An exposed isoleucine, near the start of a helix, offered a hydrophobic knob for a binder to close around on this target, a putative endonuclease from Flavobacteriaceae. The starting design was a helical minibinder of 71 residues. All structures and effects on binding described here were computed by a predictive model, and none was measured in a laboratory.

Target sequence: MKKSFVYLITNKNNTVIYCGVTSNLVKRVYQHKTKYYKGFTARYNCGKLVYFEEYNSIVQAIAREKQLKAGNRKRKELLIQSINPHWKDLSEGWVFAM

Starting binder sequence: SKAENEAFEILDDFTDSMYLADPSERDGIGAKTNKRVAAFLKRFPDPSGKAMADRLRTHIKDTVASFKANN

Predicted structure:
Amino acid sequence: MKKSFVYLITNKNNTVIYCGVTSNLVKRVYQHKTKYYKGFTARYNCGKLVYFEEYNSIVQAIAREKQLKAGNRKRKELLIQSINPHWKDLSEGWVFAM
Amino acid sequence: SKAENEAFEILDDFTDSMYLADPSERDGIGAKTNKRVAAFLKRFPDPSGKAMADRLRTHIKDTVASFKANN
């Protein structure tokens, strides 16, 4: 069964946090890191994956992304700190094979 | 399930298209994706497929609106 991910990605200085949803987290993180996308995440160099959650249901994943996007920065910081207190890039060591 | 996998593909393709698009293209991407969701619903008309289609349509609308607000 295919899984979905709700994730938080940030810049090197942790000053901008972007929330997204995807069924292919490895591909999506690679696209952010290489500035494949135009706009906000490329403009602020958001390429550091700092948090993610897995879901088996697209209905639940979309609902969660909407909930996180509606929340304030402090709420996202608390989630990140709960599993990643040092704001490390969780994709470090990933193989971005095509 | 097959329905769930196809719904995720629609979501990811939509998101990729929105992130790659110039602002003038965004309404067209929404309309194209809504056509994909309608076709998905014809293939998966059971209550689960309806729930996925409904969530996708709302997400498409909200995402297009968010991008136009320069988010």

That isoleucine, target I58, was surrounded by binder E4, A7, F8 and L11 from helix 1 and M52 from helix 3. Further along helix 1, binder D12 and D16 paired with target R28. Each trial altered the parent sequence, meaning the best design so far, and was compared with it.

## Trial 1: E4→Y and N5→W

Placing E4→Y and N5→W early in helix 1 sharply decreased predicted affinity. Binder E4 and N5 had hydrogen-bonded to the target backbone at I58 and K2, respectively. The variant could not be placed reliably, so crowding by the rings was only a possible explanation.

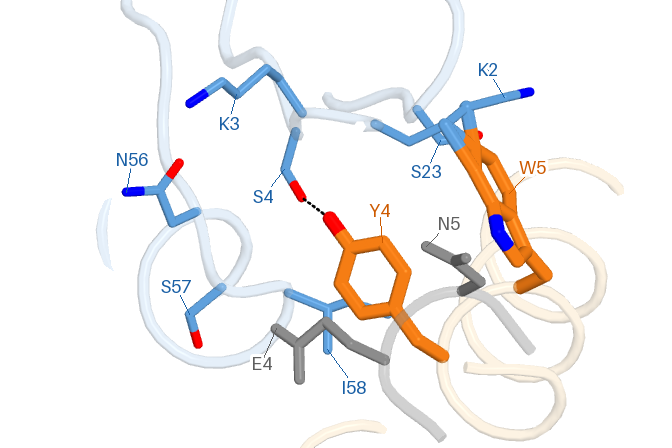
E4→Y and N5→W near target K2, S57 and I58, with old side chains gray, new ones orange and target residues blue. Only one of the repeated predictions is pictured each time, with dashes for its possible hydrogen bonds; the discussion ignores those that don't recur across predictions.

## Trial 2: D12→N and D22→E

D12→N in helix 1 and D22→E in the following loop made a poorer predicted binder. Binder D12 had hydrogen-bonded to target T22 and S23 and formed a salt bridge with R28, while binder D22 paired with target K38. No dependable complex emerged, but neutralizing position 12 plausibly cost electrostatic attraction.

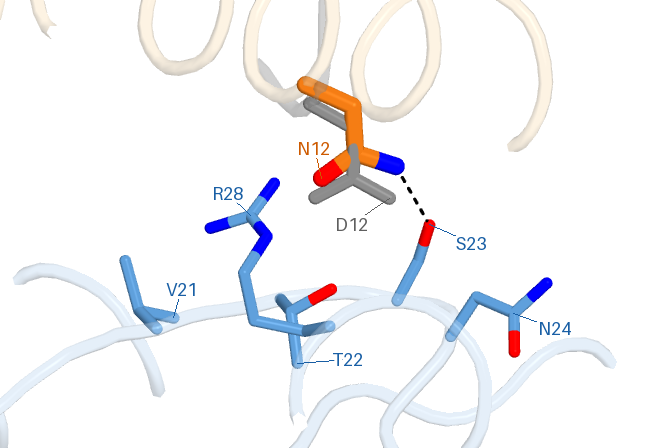
D12→N beside target T22, S23 and R28.

## Trial 3: F8→L and L11→W

The helix 1 changes F8→L and L11→W were predicted to be severely damaging. Binder F8 had rested against target K2, S4, S23 and I58, and binder L11 against target V21 and I58. Tryptophan may have overfilled the latter space, although the variant's binding geometry was uncertain.

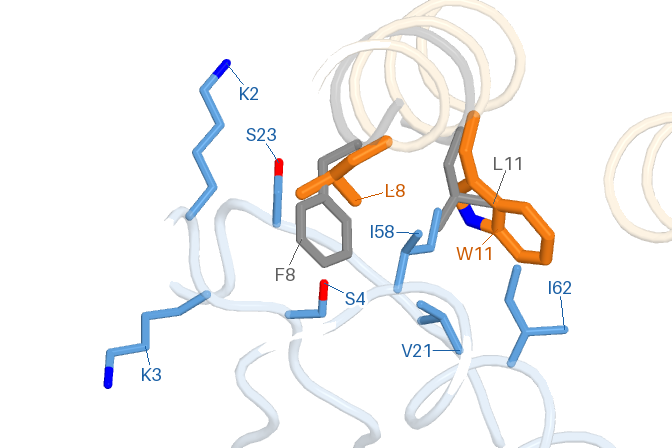
F8→L and L11→W among target K2, V21, S23 and I58.

## Trial 4: F8→L and Y19→H

Combining F8→L with Y19→H, also in helix 1, greatly increased predicted affinity, and both entered the parent sequence. Binder L8 retained target K2, S23 and I58 but released S4. Binder H19 no longer reached target H32, yet its smaller polar ring still lay against target Y18 and Y37, and the hydrogen bonds to Y18 and the K38 backbone persisted.

Elsewhere, binder N70 gained a backbone hydrogen bond to target R43. Neither change could be credited alone, but the result implicated L11→W in the previous trial.

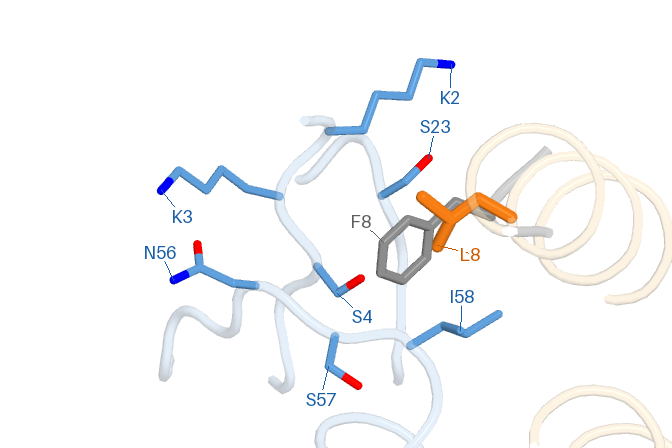
F8→L with target K2, S4, S23 and I58.

## Trial 5: D16→W and R55→Y

A far poorer predicted binder came from D16→W in helix 1 and R55→Y in helix 3. Binder D16 had engaged target R28 and Y37, while binder R55 lay across target V59, I62 and A63. The new contacts were unresolved, but tryptophan could not have replaced aspartate's salt bridge.

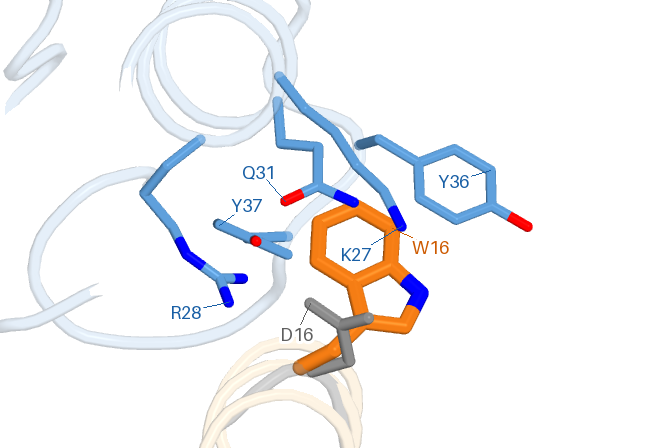
D16→W near target K27, R28 and Y37, with the variant laid onto the parent's pose.

## Trial 6: R55→Y and D62→W

Predicted affinity fell steeply with R55→Y and D62→W in helix 3. The changes removed the salt bridge from binder D62 to target K66 and put a rigid ring where flexible arginine had met target V59 and I62. Without a trustworthy arrangement of the chains, either remained suspect.

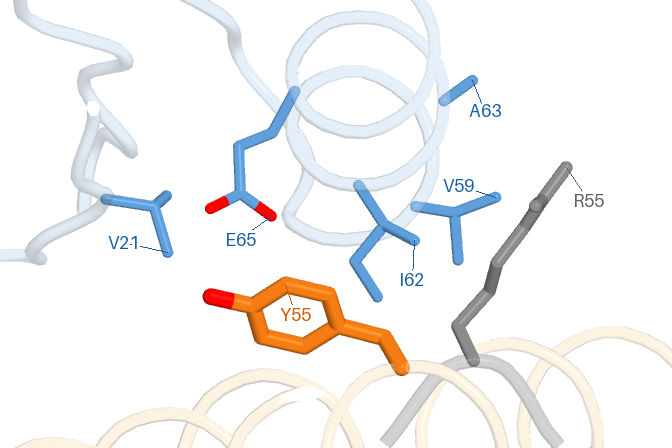
R55→Y beside target V59, I62 and A63.

## Trial 7: E4→H and A21→E

E4→H in helix 1, with the loop change A21→E, was predicted to be damaging. Binder H4 kept the packing and hydrogen bond at target I58 but lost S57. Binder position 21 only grazed target K38 in either form, so the contacts explained little.

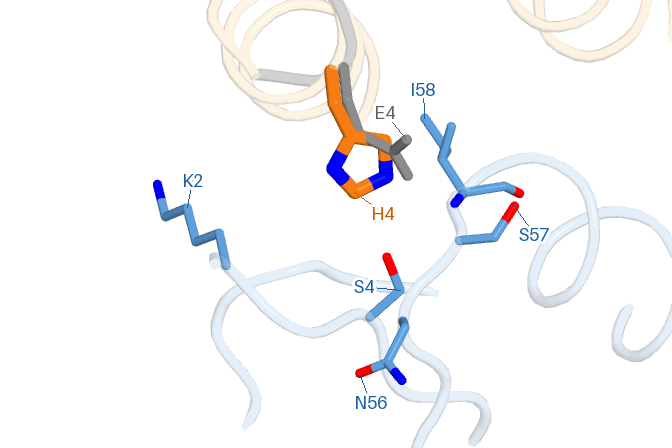
E4→H near target S57 and I58.

## Trial 8: A21→Y and A51→F

Introducing A21→Y in the loop and A51→F in helix 3 greatly decreased predicted affinity. The alanines had merely brushed target K38 and V59, respectively. These margins may have lacked room for rings, though no credible complex was available to show it.

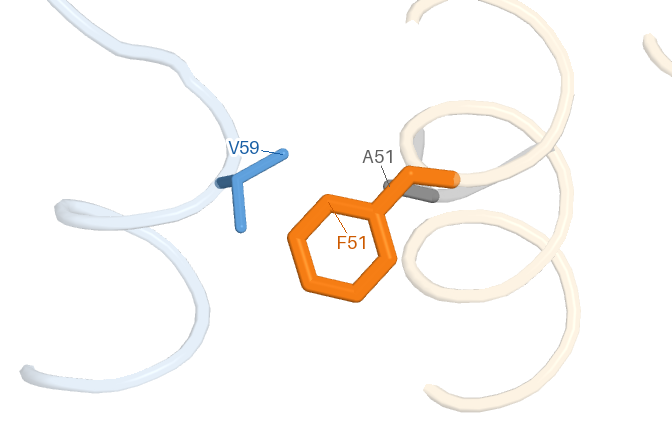
A51→F next to target V59.

## Trial 9: D12→A and H59→M

D12→A in helix 1 and H59→M in helix 3 gave a much poorer predicted binder, which sat differently on the target. Alanine surrendered the polar bonds to target T22, S23 and R28. Methionine lost histidine's hydrogen bond to target E65 and scarcely reached I62. These directional bonds probably helped orient the binder.

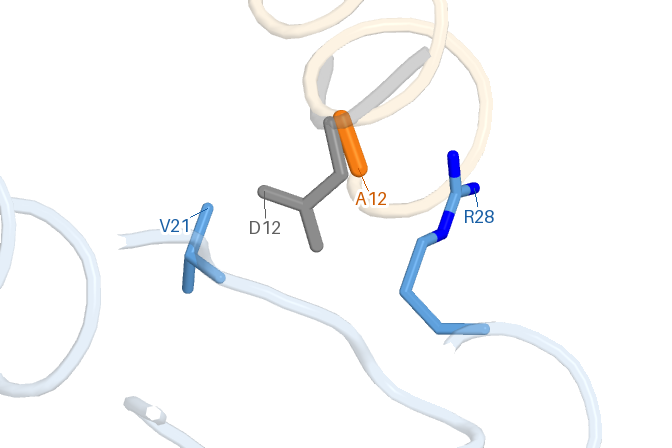
D12→A near target V21 and R28, with the old binder laid onto the new pose.

## Trial 10: H19→N and M52→Y

Together, H19→N in helix 1 and M52→Y in helix 3 were predicted to be highly damaging. Binder H19 had nestled against target Y18 and Y37, and binder M52 against target I58. Losing a ring at one site or adding one at the other might have spoiled the fit, but the variant's placement was unreliable.

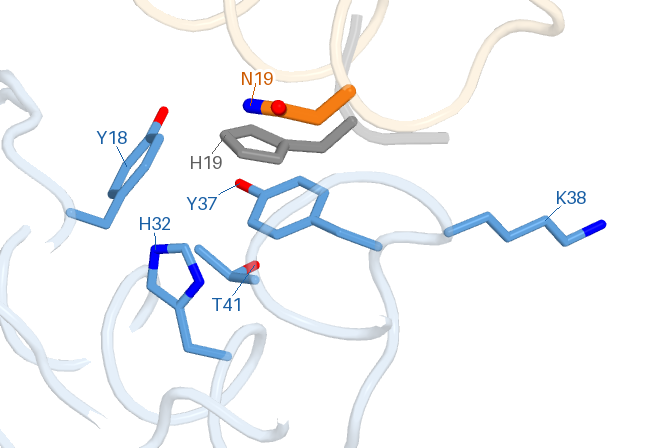
H19→N among target Y18, H32, Y37 and K38.

## Trial 11: R26→Y and S66→E

R26→Y in helix 2 and S66→E in helix 3 were predicted to be advantageous and were carried forward. Binder S66 had lacked a lasting partner, whereas the longer, acidic E66 lay along target K69 and formed a salt bridge with it. Binder N71 also gained contact with target G39 and F40. Binder position 26 never steadily engaged the target, making glutamate the likelier contributor, though it was not tested alone.

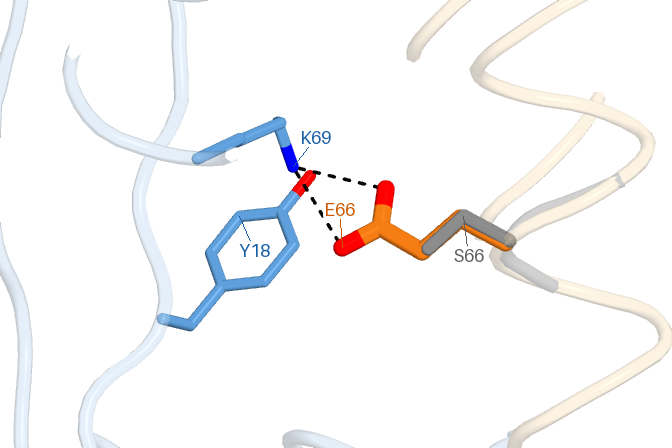
S66→E with target Y18 and K69.

## Trial 12: D22→T and N71→D

The loop changes D22→T and N71→D were predicted to be tolerated, but with no clear gain the parent sequence stood. Threonine gave up the salt bridge to target K38, and binder D71 lost target G39 and F40 while only skimming R43. These peripheral contacts therefore seemed dispensable.

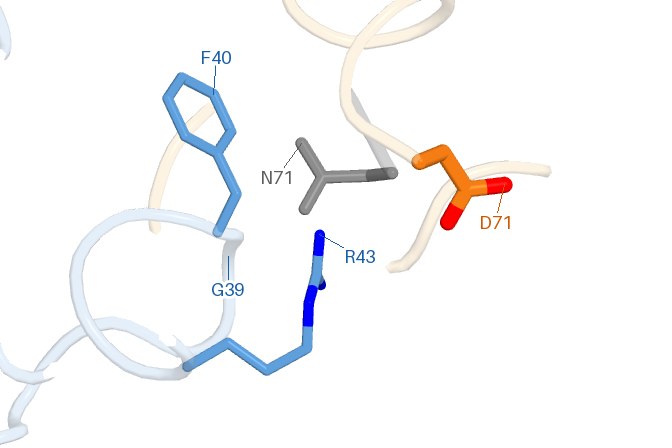
N71→D near target G39, F40 and R43.

## Trial 13: H19→Q and D62→W

Predicted affinity decreased with H19→Q in helix 1 and D62→W in helix 3. Glutamine preserved histidine's hydrogen bonds but no longer packed against target Y18. Tryptophan touched target K66 without complementing its charge. Either loss could have mattered.

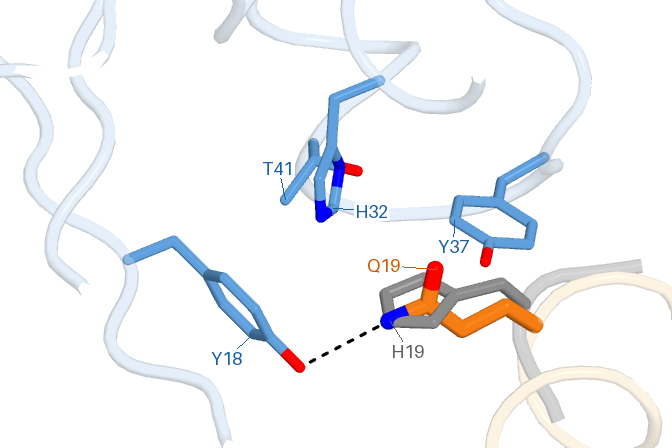
H19→Q beside target Y18, H32 and Y37.

## Trial 14: L11→I and R55→F

With L11→I in helix 1 and R55→F in helix 3, the design was a far poorer predicted binder. Binder I11 lost leucine's packing against target V21 and I58, and binder E4 also came away from target S57 and I58. Binder F55 kept target V59 and I62 but not A63. Isoleucine's branching near the backbone, or the new ring, may have unseated the start of helix 1.

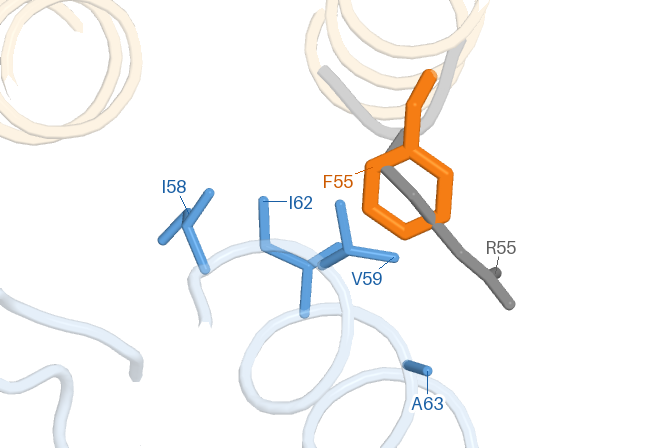
R55→F with target I58, V59, I62 and A63.

## Trial 15: A7→M and D16→N

A7→M and D16→N, both in helix 1, lowered predicted affinity. Methionine met target I58 as alanine had, while asparagine exchanged the salt bridge with target R28 for a hydrogen bond to Q31. A neutral amide probably suited this basic patch less well, although binder R55 also lost contact with target V59 and A63.

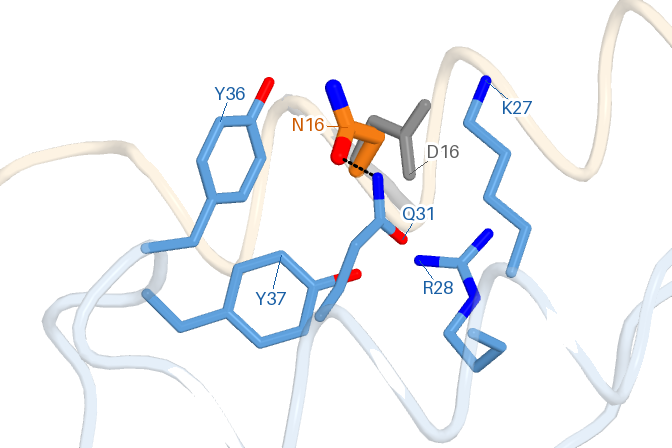
D16→N near target K27, R28 and Q31.

## Trial 16: E4→L and R55→A

E4→L in helix 1 and R55→A in helix 3 produced a better predicted binder, which became the parent sequence. Leucine stayed against target I58, despite losing S57 and the hydrogen bond to the backbone. Alanine still reached target V59 and I62, and binder D12 gained a backbone hydrogen bond to target R28. The pair may have helped by removing charges that were costly to bury against a hydrophobic surface.

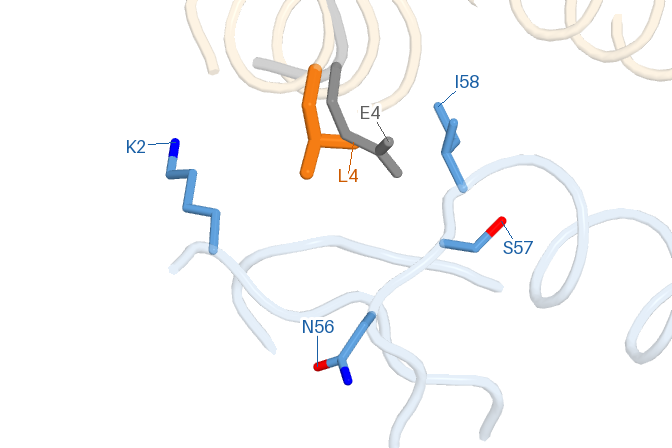
E4→L beside target S57 and I58.

## Trial 17: A55→L and N70→M

A large decrease in predicted affinity followed A55→L and N70→M in helix 3. Leucine retained target V59 and I62, and methionine retained target F40 and R43. The contacts did not explain the drop, though extra bulk at binder position 55 was a possible cause.

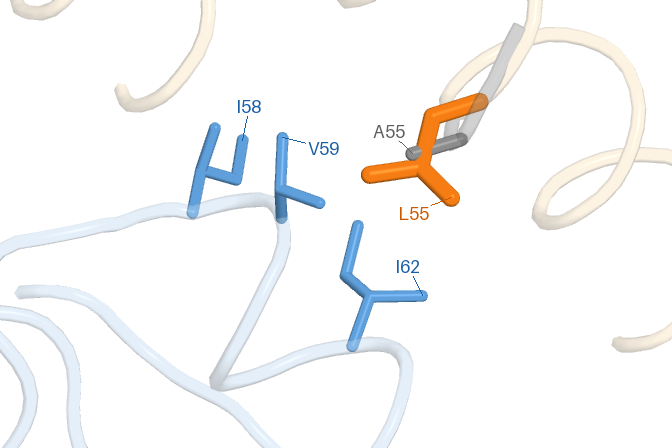
A55→L near target I58, V59 and I62.

## Trial 18: L4→F and N5→H

In helix 1, L4→F and N5→H were predicted to be damaging. Phenylalanine extended from target I58 onto N56 and S57, and histidine pressed against target K2, which asparagine had only grazed. However, binder A55 lost target I62 and binder N71 lost target G39, suggesting that local gains disturbed the fit elsewhere.

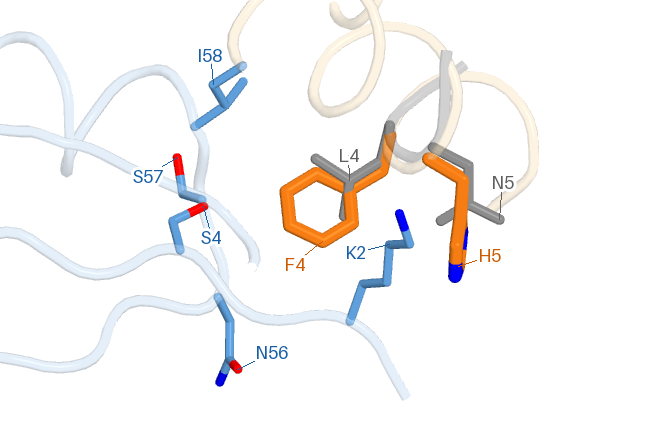
L4→F and N5→H with target K2, N56, S57 and I58.

## What the predictions favored

The best design came from trial 16 and was a far better predicted binder than the start. It carried E4→L, F8→L, Y19→H, R26→Y, R55→A and S66→E.

Final binder sequence: SKALNEALEILDDFTDSMHLADPSEYDGIGAKTNKRVAAFLKRFPDPSGKAMADALRTHIKDTVAEFKANN

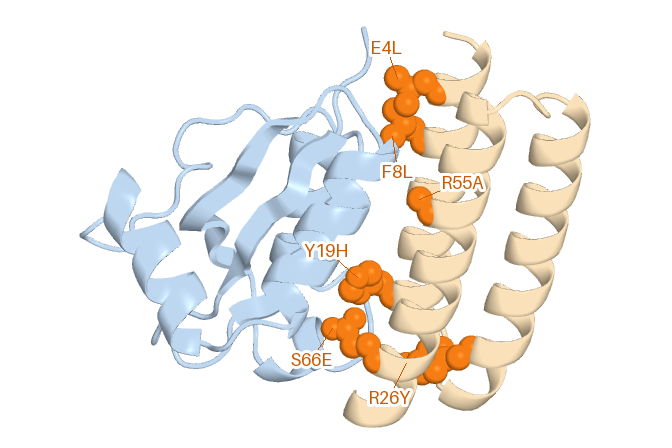
The whole final complex, with the target pale blue, the binder pale orange and side chains that differ from the start as orange spheres.

Because changes came in pairs, preferences at single positions remained inferences. Around target I58, the predictions favored aliphatic side chains: leucine at binder positions 4, 8 and 11, supported by M52. A small alanine at binder position 55 sufficed against target V59 and I62.

The target's basic residues were best matched by acids, with binder D12 and D16 facing target R28, binder D62 facing target K66, and binder E66 facing target K69. Histidines combined packing with hydrogen bonding, at binder position 19 beside target Y18 and Y37 and at binder position 59 beside target I62 and E65. Binder loop positions 22 and 71 appeared more permissive.

The predictions argued against neutralizing binder positions 12, 16 or 62, replacing L11 with isoleucine or tryptophan, or substituting an amide for H19. They also disfavored variants with a ring at binder position 4, or a ring or leucine at 55. Overall, they favored modestly sized nonpolar side chains around the target's hydrophobic knob and acidic partners for the positive charges beyond it.